Student: The target is a NIL domain-containing protein from Armatimonadota: MALERYTLTFNTLMRNQPILYNLGKKYRLIVTLEKANLSDEAGWVQVAFNGDPDEIQRAVADLNTMGVFVTPIELAPIS

The starting antibody Fv, with heavy (HC) and light (LC) chains each numbered sequentially, is: VH: QITLKESGPTLVKPTQTLTLTCTVSGFSVADHYVHWIRQPPGKALEWLGVILRHGIKRYNAAFMSRLTITKDNSKNQVVLTMNNMDPVDTATYYCARAPTEDGYLAYWGQGTLVTVSS VL: DIQMTQSPSSLSASVGDRVTITCKASQDIFNFLAWYQQKPGKAPKLLIYDATNRATGVPDRFSGSGYGTDFTFTISSLQPEDIATYFCQQYLITPYTFGQGTKLEIK

The two are predicted to dock like this:
């Protein structure tokens, strides 16, 4: 099990799709939404993926093919 | 104290492979991401790529055909390999680390100038 | 890739002057913007992150503002030790991209 954090950036059309729900359904990952900033034309969310590293890599690749930009983020403080 | 230091050859001939090592202290490469960045003389910095804690890598597409980043957690080192060097690849090469999830590249190595010429 | 365009490319000012440098992103980067100082032969030094926040140990005379595509970096009262090249960087989308830099000189 690994924990990796990402900023996911997308345009307006991708905002209307249940991206995080579909990832949790397709991959063996726990997806946690940490922050979001959405406007009429674009948005970003910061998420944590908890799961097998290979599953995380597959989910990131899937996001890229959907036109979602995936940017890795350093560790968040542990609460 | 967090430090990063680049080491490797300072002169490389065209077509040769460059290998640079980033040795870090004050943190473990098993726990933090390490980035490689270069700066051609008198030009803007160029981000090359990053290696994550579990060995996941992200490369700048402009370089990905000839770029490899690897690491050795036990030696606390990250290695940059760039094939088929050309005189336009002459630059100062840096390794760097972010301090927090929001801040970017607060900790830099001193850099190493790599000259590519016959 | 997100292009970062700085203005001006060089600037000459006197000690005590207010200095302003701008950075424009080719698309919305929200507040994912950093400013760096680089002296000749040295690695960059982080001054501002998240567009407006000073990094630890950075003097109050350095500040940043902006959101979206247009960003401003200000030195409120220029000091002799501020001779350097300054540049912005976006970190919303990889590859991370940098402005071409503004070379600051003192008259």
């Amino acid at each position: 099990m690994a924990l990796e954090r990402y900023t996911l950036t997308f345009n307006t059309l991708m905002r209307n799709q249940p991206i995080l729900y579909n990832l949790g359904k397709k991959y063996r990952l726990i997806v946690t939404l940490e922050k979001a900033n959405l406007s009429d034309e674009a948005g970003w969310v910061q998420v944590a993926f908890n799961g097998d590293p290979d599953e995380i890599q597959r989910a990131v690749a899937d996001l890229n093919t959907m036109g979602v930009f995936v940017t890795p983020i350093e560790l968040a403080p542990i609460s | 104290q967090i430090t990063l230091k680049e080491s490797g050859p300072t002169l490389v001939k065209p077509t040769q492979t460059l290998t640079l090592t980033c040795t870090v202290s004050g943190f473990s490469v098993a726990d933090h991401y390490v980035h490689w960045i270069r700066q051609p003389p008198g030009k803007a910095l160029e981000w090359l790529g990053v290696i994550l804690r579990h060995g996941i890598k992200r490369y700048n597409a402009a370089f990905m055909s000839r770029l490899t980043i690897t690491k050795d957690n036990s030696k606390n080192q990250v290695v940059l390999t760039m094939n088929n060097m050309d005189p336009v690849d002459t630059a100062t090469y840096y390794c760097a680390r972010a301090p927090t999830e929001d801040g970017y590249l607060a900790y830099w190595g001193q850099g190493t100038l790599v000259t590519v010429s016959s | 890739d997100i292009q970062m365009t700085q203005s001006p490319s060089s600037l000459s000012a006197s000690v005590g002057d207010r200095v302003t440098i701008t950075c424009k992103a080719s698309q919305d980067i929200f507040n994912f913007l950093a400013w760096y100082q680089q002296k000749p032969g040295k690695a960059p030094k982080l001054l501002i992150y998240d567009a407006t926040n000073r990094a630890t140990g950075v003097p109050d005379r350095f500040s940043g503002s902006g959101y979206g595509t247009d960003f401003t970096f200000t030195i409120s009262s220029l000091q002799p030790e501020d001779i350097a090249t300054y540049f912005c960087q976006q970190y919303l989308i990889t590859p991370y991209t940098f402005g071409q830099g503004t070379k600051l000189e003192i008259k």

Tutor: Every structure and change in binding here is predicted, not measured.

Student: The first step is HC H32K, where His32 hydrogen-bonds to target Glu74. Is the variant expected to keep, gain or lose binding?

Tutor: It is predicted to lose binding, so the start remains the incumbent, our best design so far. Lysine has no reliable pose; perhaps its charge cannot replace histidine's hydrogen-bond geometry.

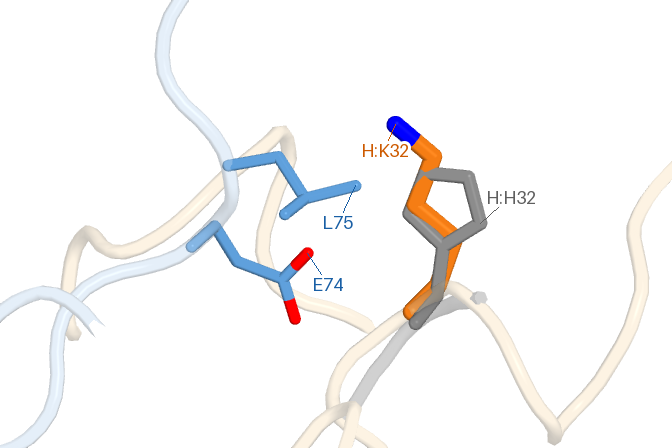
HC H32K is overlaid on the earlier pose near target Glu74 and Leu75, with the old side chain gray, the new orange and target residues blue. The close-ups each come from a single predicted structure, whose polar contacts are dashed; only those that persist from model to model count as bonds in the text.

Student: Next comes HC Y33W with LC F30Y/L92I. Tyr33 touches target Glu4 and Pro72 through Glu74; Phe30, target Asn37 and Ala42 through Trp44; Leu92, target Thr9 and Thr71. Will the binder engage more strongly?

Tutor: No, far less strongly in the prediction, with no dependable pose. Tryptophan lacks tyrosine's hydrogen-bonding hydroxyl, but no single substitution can be blamed.

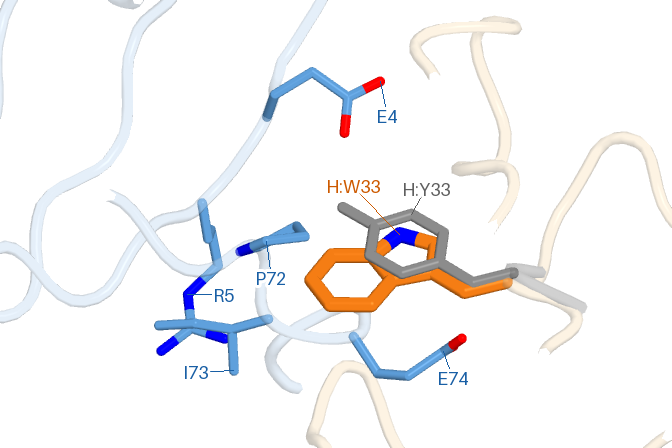
HC Y33W is overlaid on the earlier pose near target Glu4, Pro72 and Glu74.

Student: HC Leu52 rests against target Pro72, HC His54 against target Ala2 and Glu4, and HC Ile56 against target Gln57. Does L52Y/H54F/I56N weaken or strengthen the grip?

Tutor: It greatly weakens the modelled grip. The pose is uncertain, though two bulkier side chains might crowd this loop.

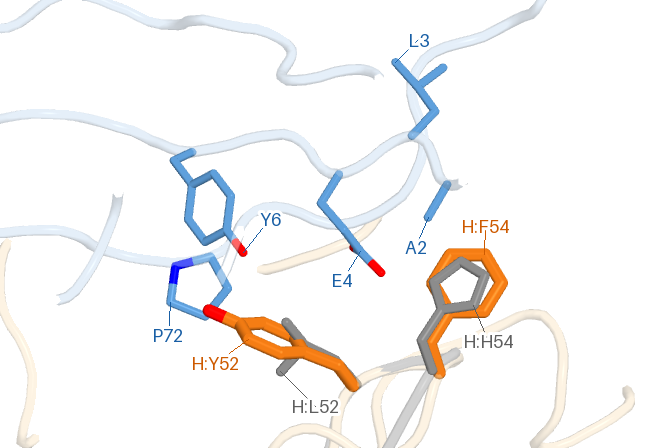
HC L52Y/H54F is overlaid on the earlier pose near target Ala2, Glu4 and Pro72.

Student: HC Asp31 has no steady target contact. Should D31R keep, gain or lose binding?

Tutor: It is expected to keep it, and the incumbent stays. Arginine only grazes target Leu75 and Ile78, probably too lightly to matter.

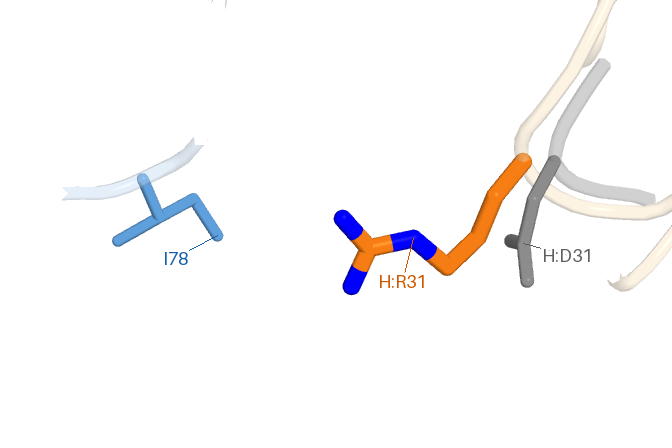
HC D31R appears with target Ile78.

Student: HC Glu101 lies against target Arg5 and Ala76, while LC Phe30 and Phe32 both meet target Trp44. Will HC E101D with LC F30G/F32S engage more strongly?

Tutor: No, predicted binding is far weaker, without a trustworthy pose. Stripping two rings from around target Trp44 is a plausible cause, though the shorter acid may contribute.

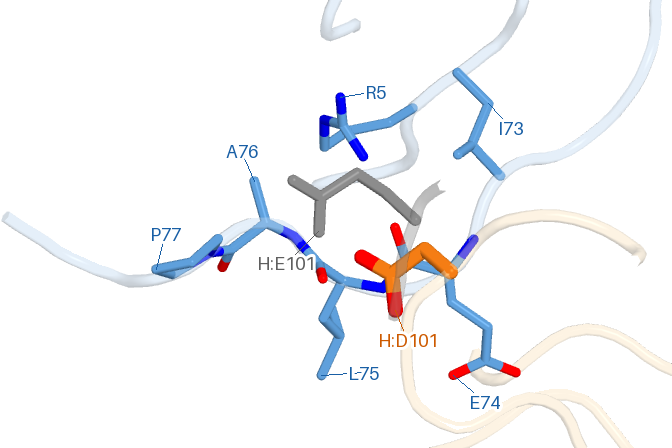
HC E101D is overlaid on the earlier pose near target Arg5 and Ala76.

Student: HC D31Q/R58I with LC F30K revisits the uninvolved Asp31 and the ring beside target Trp44. HC Arg58 hydrogen-bonds to the target's Val70 backbone and touches its Pro72. Is the grip weaker or stronger?

Tutor: Much weaker, as computed, with the pose unresolved. Losing arginine's hydrogen bond, the aromatic packing or both could explain it.

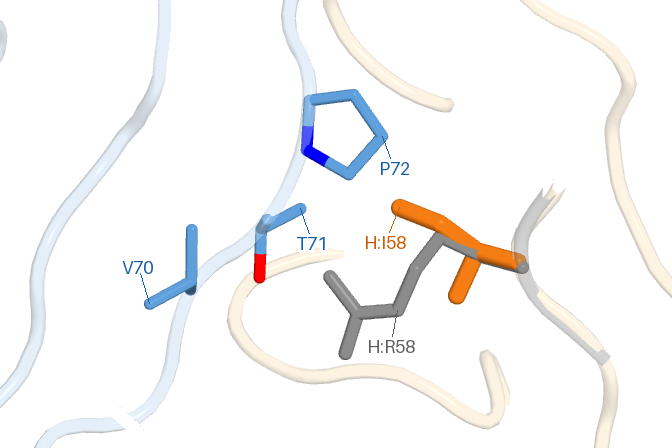
HC R58I is overlaid on the earlier pose near target Val70, Thr71 and Pro72.

Student: LC Thr94 just brushes target Val70, Thr71 and Pro72. Is T94N expected to keep, gain or lose binding?

Tutor: A large loss is predicted. Asparagine cannot be placed reliably, but its polar amide may suit this partly nonpolar patch poorly.

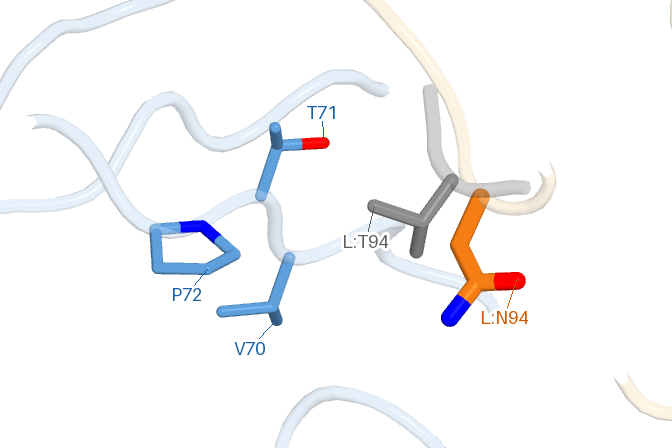
LC T94N is overlaid on the earlier pose near target Val70, Thr71 and Pro72.

Student: HC Leu52 meets target Pro72, LC Tyr91 skims target Thr71, and LC Ile93 contacts target Thr9 and Phe69. Will HC L52E with LC Y91W/I93L engage more strongly?

Tutor: No, far less strongly by prediction, and no clear pose emerges. Burying a charge against proline could be costly, but these substitutions are not tested separately.

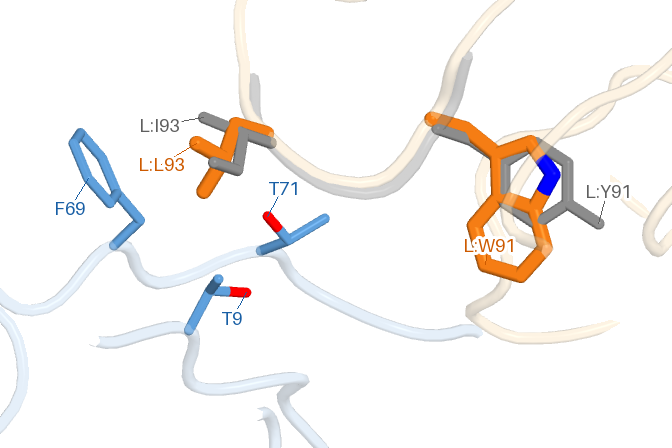
LC Y91W/I93L is overlaid on the earlier pose near target Thr9, Phe69 and Thr71.

Student: Back at LC Thr94, with its faint touch on target Val70 through Pro72, does T94L weaken or strengthen the grip?

Tutor: It strengthens the predicted grip and becomes the incumbent. Leucine settles against target Thr71 and Pro72, apparently supplying nonpolar packing that asparagine cannot. HC Thr100 also gains contact with target Ala76, while HC Arg58 leaves target Pro72.

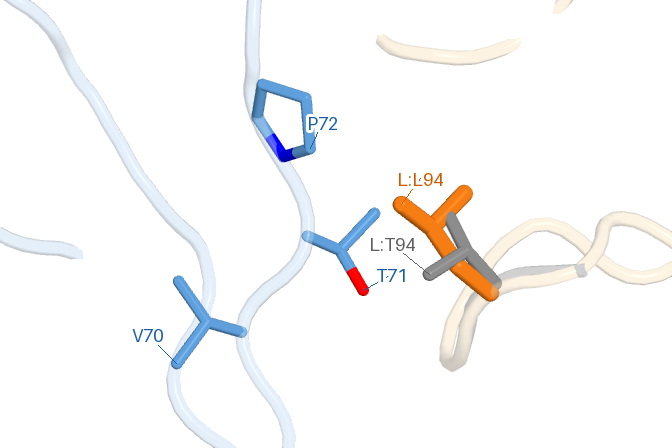
LC T94L appears with target Val70, Thr71 and Pro72.

Student: LC Phe30 covers target Asn37, Ala42, Gly43 and Trp44. Should F30Y alone keep, gain or lose binding?

Tutor: It is expected to gain, and is carried forward. Tyrosine packs only against target Trp44, so the contacts do not explain the improvement. The earlier loss involving F30Y probably owes more to its companions.

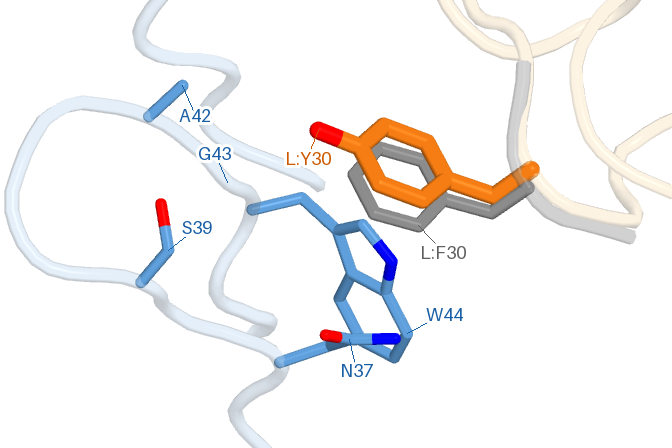
LC F30Y appears with target Asn37, Gly43 and Trp44.

Student: LC Leu92 leans on target Thr9, and its backbone hydrogen-bonds to target Thr71. Will L92T engage more strongly?

Tutor: No, far less strongly in the model. The backbone bond survives but the packing goes, suggesting threonine is too short. LC Tyr30 gains contact with target Gly43, but HC Leu52 loses target Tyr6, and HC Glu101 loses target Glu74 and Ala76.

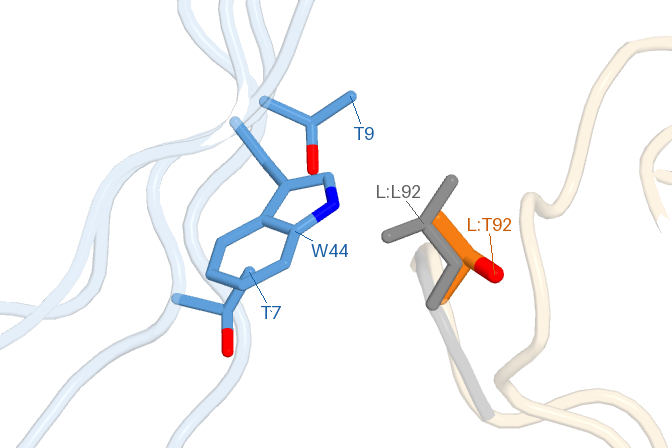
LC L92T appears with target Thr7, Thr9 and Trp44.

Student: LC Leu94 now sits against target Thr71 and Pro72. Does L94W weaken or strengthen the grip?

Tutor: It sharply weakens the computed grip, so leucine stays. Tryptophan's placement is uncertain; it may simply be too large.

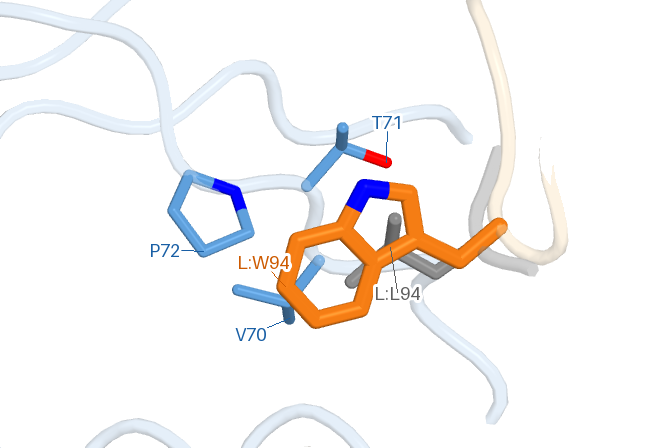
LC L94W appears with target Val70, Thr71 and Pro72.

Student: HC Asp102 hardly reaches target Ile73 and Glu74. Is D102T expected to keep, gain or lose binding?

Tutor: A gain is predicted, making this the incumbent. Threonine forms a backbone-to-backbone hydrogen bond with target Glu74, and HC Arg58 regains target Pro72. Removing a negative charge near glutamate may let the loop settle closer.

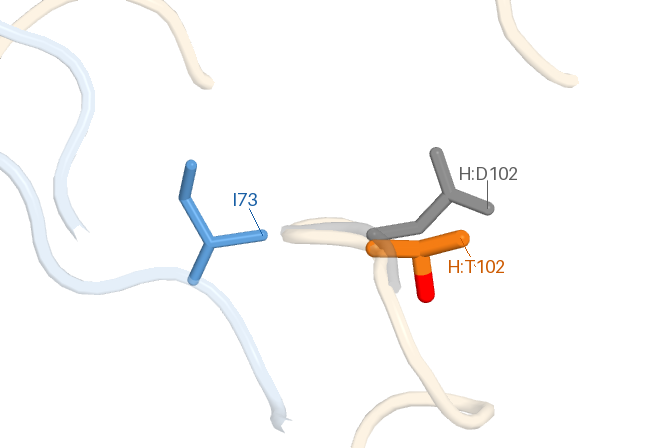
HC D102T appears with target Ile73.

Student: HC Arg58 holds target Val70 and Pro72. LC Leu94 presses on target Thr71 and Pro72, which LC Tyr96 only grazes. Will HC R58S with LC L94G/Y96F engage more strongly?

Tutor: No, expected binding is far weaker, with no credible pose. Glycine removes leucine's useful packing, although the other substitutions may share responsibility.

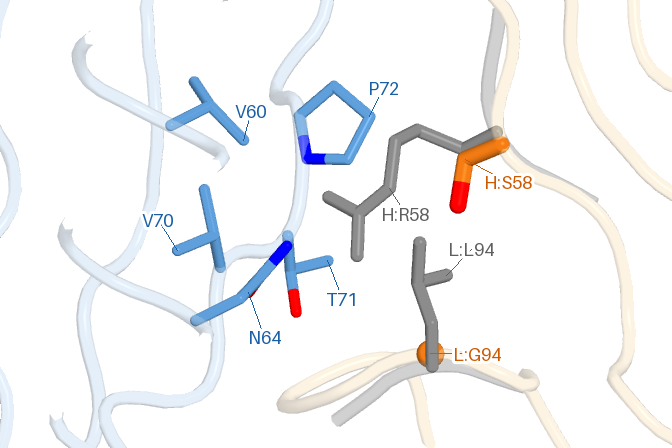
HC R58S and LC L94G are overlaid on the earlier pose near target Val70, Thr71 and Pro72.

Student: HC Ile56 contacts the target's own Ile56 and Gln57. HC Pro99 brushes target Glu74, and LC Tyr91 brushes target Thr71. Does HC I56A/P99N with LC Y91A weaken or strengthen the grip?

Tutor: It greatly strengthens the predicted grip, and all three are carried forward. HC Ala56 still meets target Gln57, while the other two remain marginal contacts. HC Tyr33 gains packing and HC Arg53 a salt bridge with target Glu4, and HC Thr100 packs against target Glu74. In exchange, HC Tyr33 loses target Leu75 and its bond to the target's Ile73 backbone, and HC Leu52 loses target Glu4. Less bulk and a freer loop may help neighbors seat themselves, but no substitution earns individual credit.

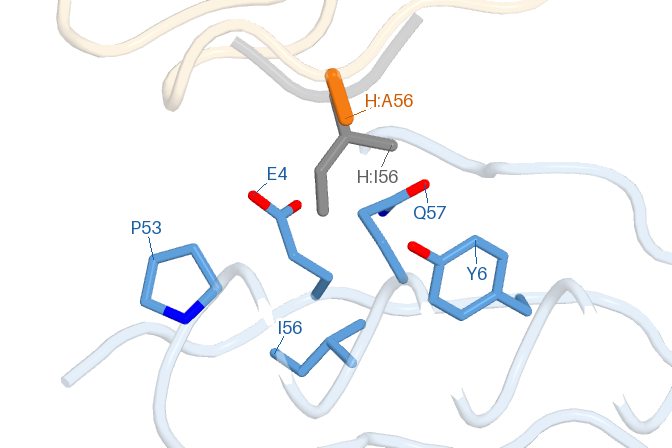
HC I56A appears with target Pro53, Ile56 and Gln57.

Student: HC Arg58 still bonds to the target's Val70 backbone and touches its Pro72. Should R58Q keep, gain or lose binding?

Tutor: It is predicted to keep it, leaving the incumbent unchanged. Glutamine retains the packing without the hydrogen bond, so that bond seems dispensable here and a less likely explanation for the earlier losses.

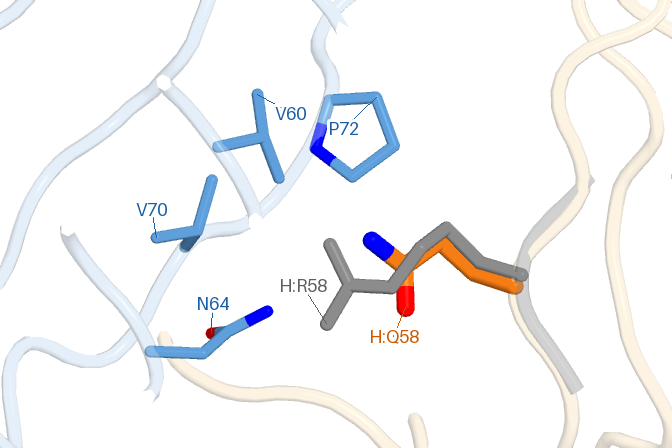
HC R58Q appears with target Val60, Asn64, Val70 and Pro72.

Student: HC Thr100 touches target Glu74 and shares a backbone hydrogen bond with target Ala76. Will T100V engage more strongly?

Tutor: No, about as strongly in the model, so threonine stays. Valine keeps both contacts and adds packing against target Leu75 and Ala76. Perhaps the backbone bond matters most, and either similarly shaped side chain supports it.

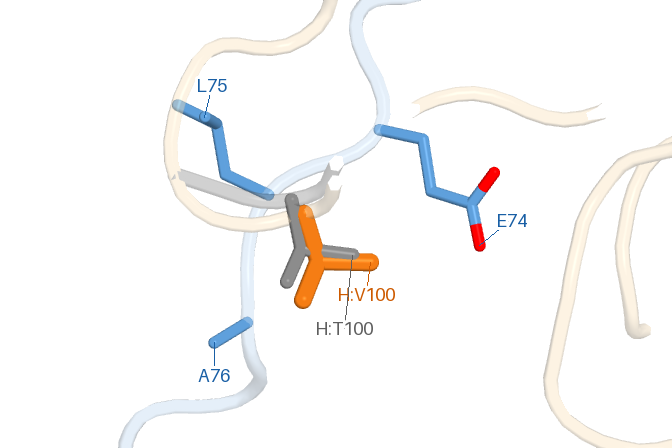
HC T100V appears with target Glu74, Leu75 and Ala76.

Student: Which design is best overall?

Tutor: The one carrying HC I56A/P99N/D102T and LC F30Y/Y91A/T94L, predicted to bind far better than the start, with a confidently modelled interface: VH: QITLKESGPTLVKPTQTLTLTCTVSGFSVADHYVHWIRQPPGKALEWLGVILRHGAKRYNAAFMSRLTITKDNSKNQVVLTMNNMDPVDTATYYCARANTETGYLAYWGQGTLVTVSS VL: DIQMTQSPSSLSASVGDRVTITCKASQDIYNFLAWYQQKPGKAPKLLIYDATNRATGVPDRFSGSGYGTDFTFTISSLQPEDIATYFCQQALILPYTFGQGTKLEIK

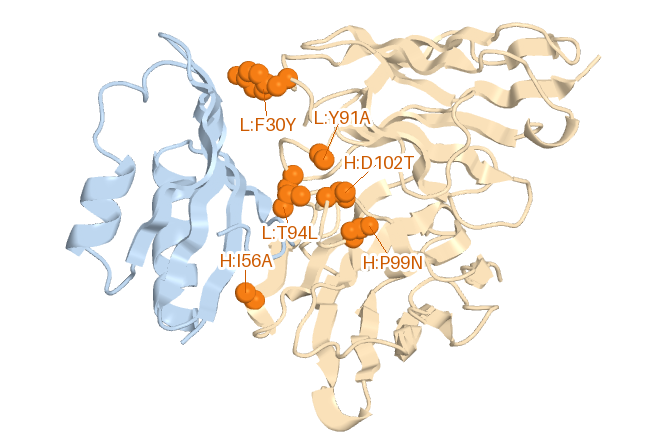
The final complex shows the target in pale blue and the binder in pale orange, with side chains that differ from the start as orange spheres.

Student: What does this target want from a binder?

Tutor: The predictions favor polar partners for two acidic residues: HC Tyr33 and Arg53 for target Glu4, and HC His32 and the HC Tyr33 backbone for target Glu74. They also favor uncharged threonine over aspartate at HC 102.

Around target Trp44, they favor aromatic rings, LC Tyr30 and Phe32, with the tyrosine also bonding to the target's Gly43 backbone in the final model. Medium-sized nonpolar side chains, LC Leu92, Ile93 and Leu94 and HC Leu52, cover target Thr9, Phe69, Thr71 and Pro72. Alanines at HC 56 and LC 91 with HC Asn99 are favored as a set, while HC 31, 58 and 100 tolerate the single substitutions tried.

The predictions argue against lysine at HC 32, threonine at LC 92, and asparagine or tryptophan at LC 94. Less certainly, since the evidence comes from combined substitutions, they discourage removing the rings beside target Trp44 or putting bulk or charge at HC 52.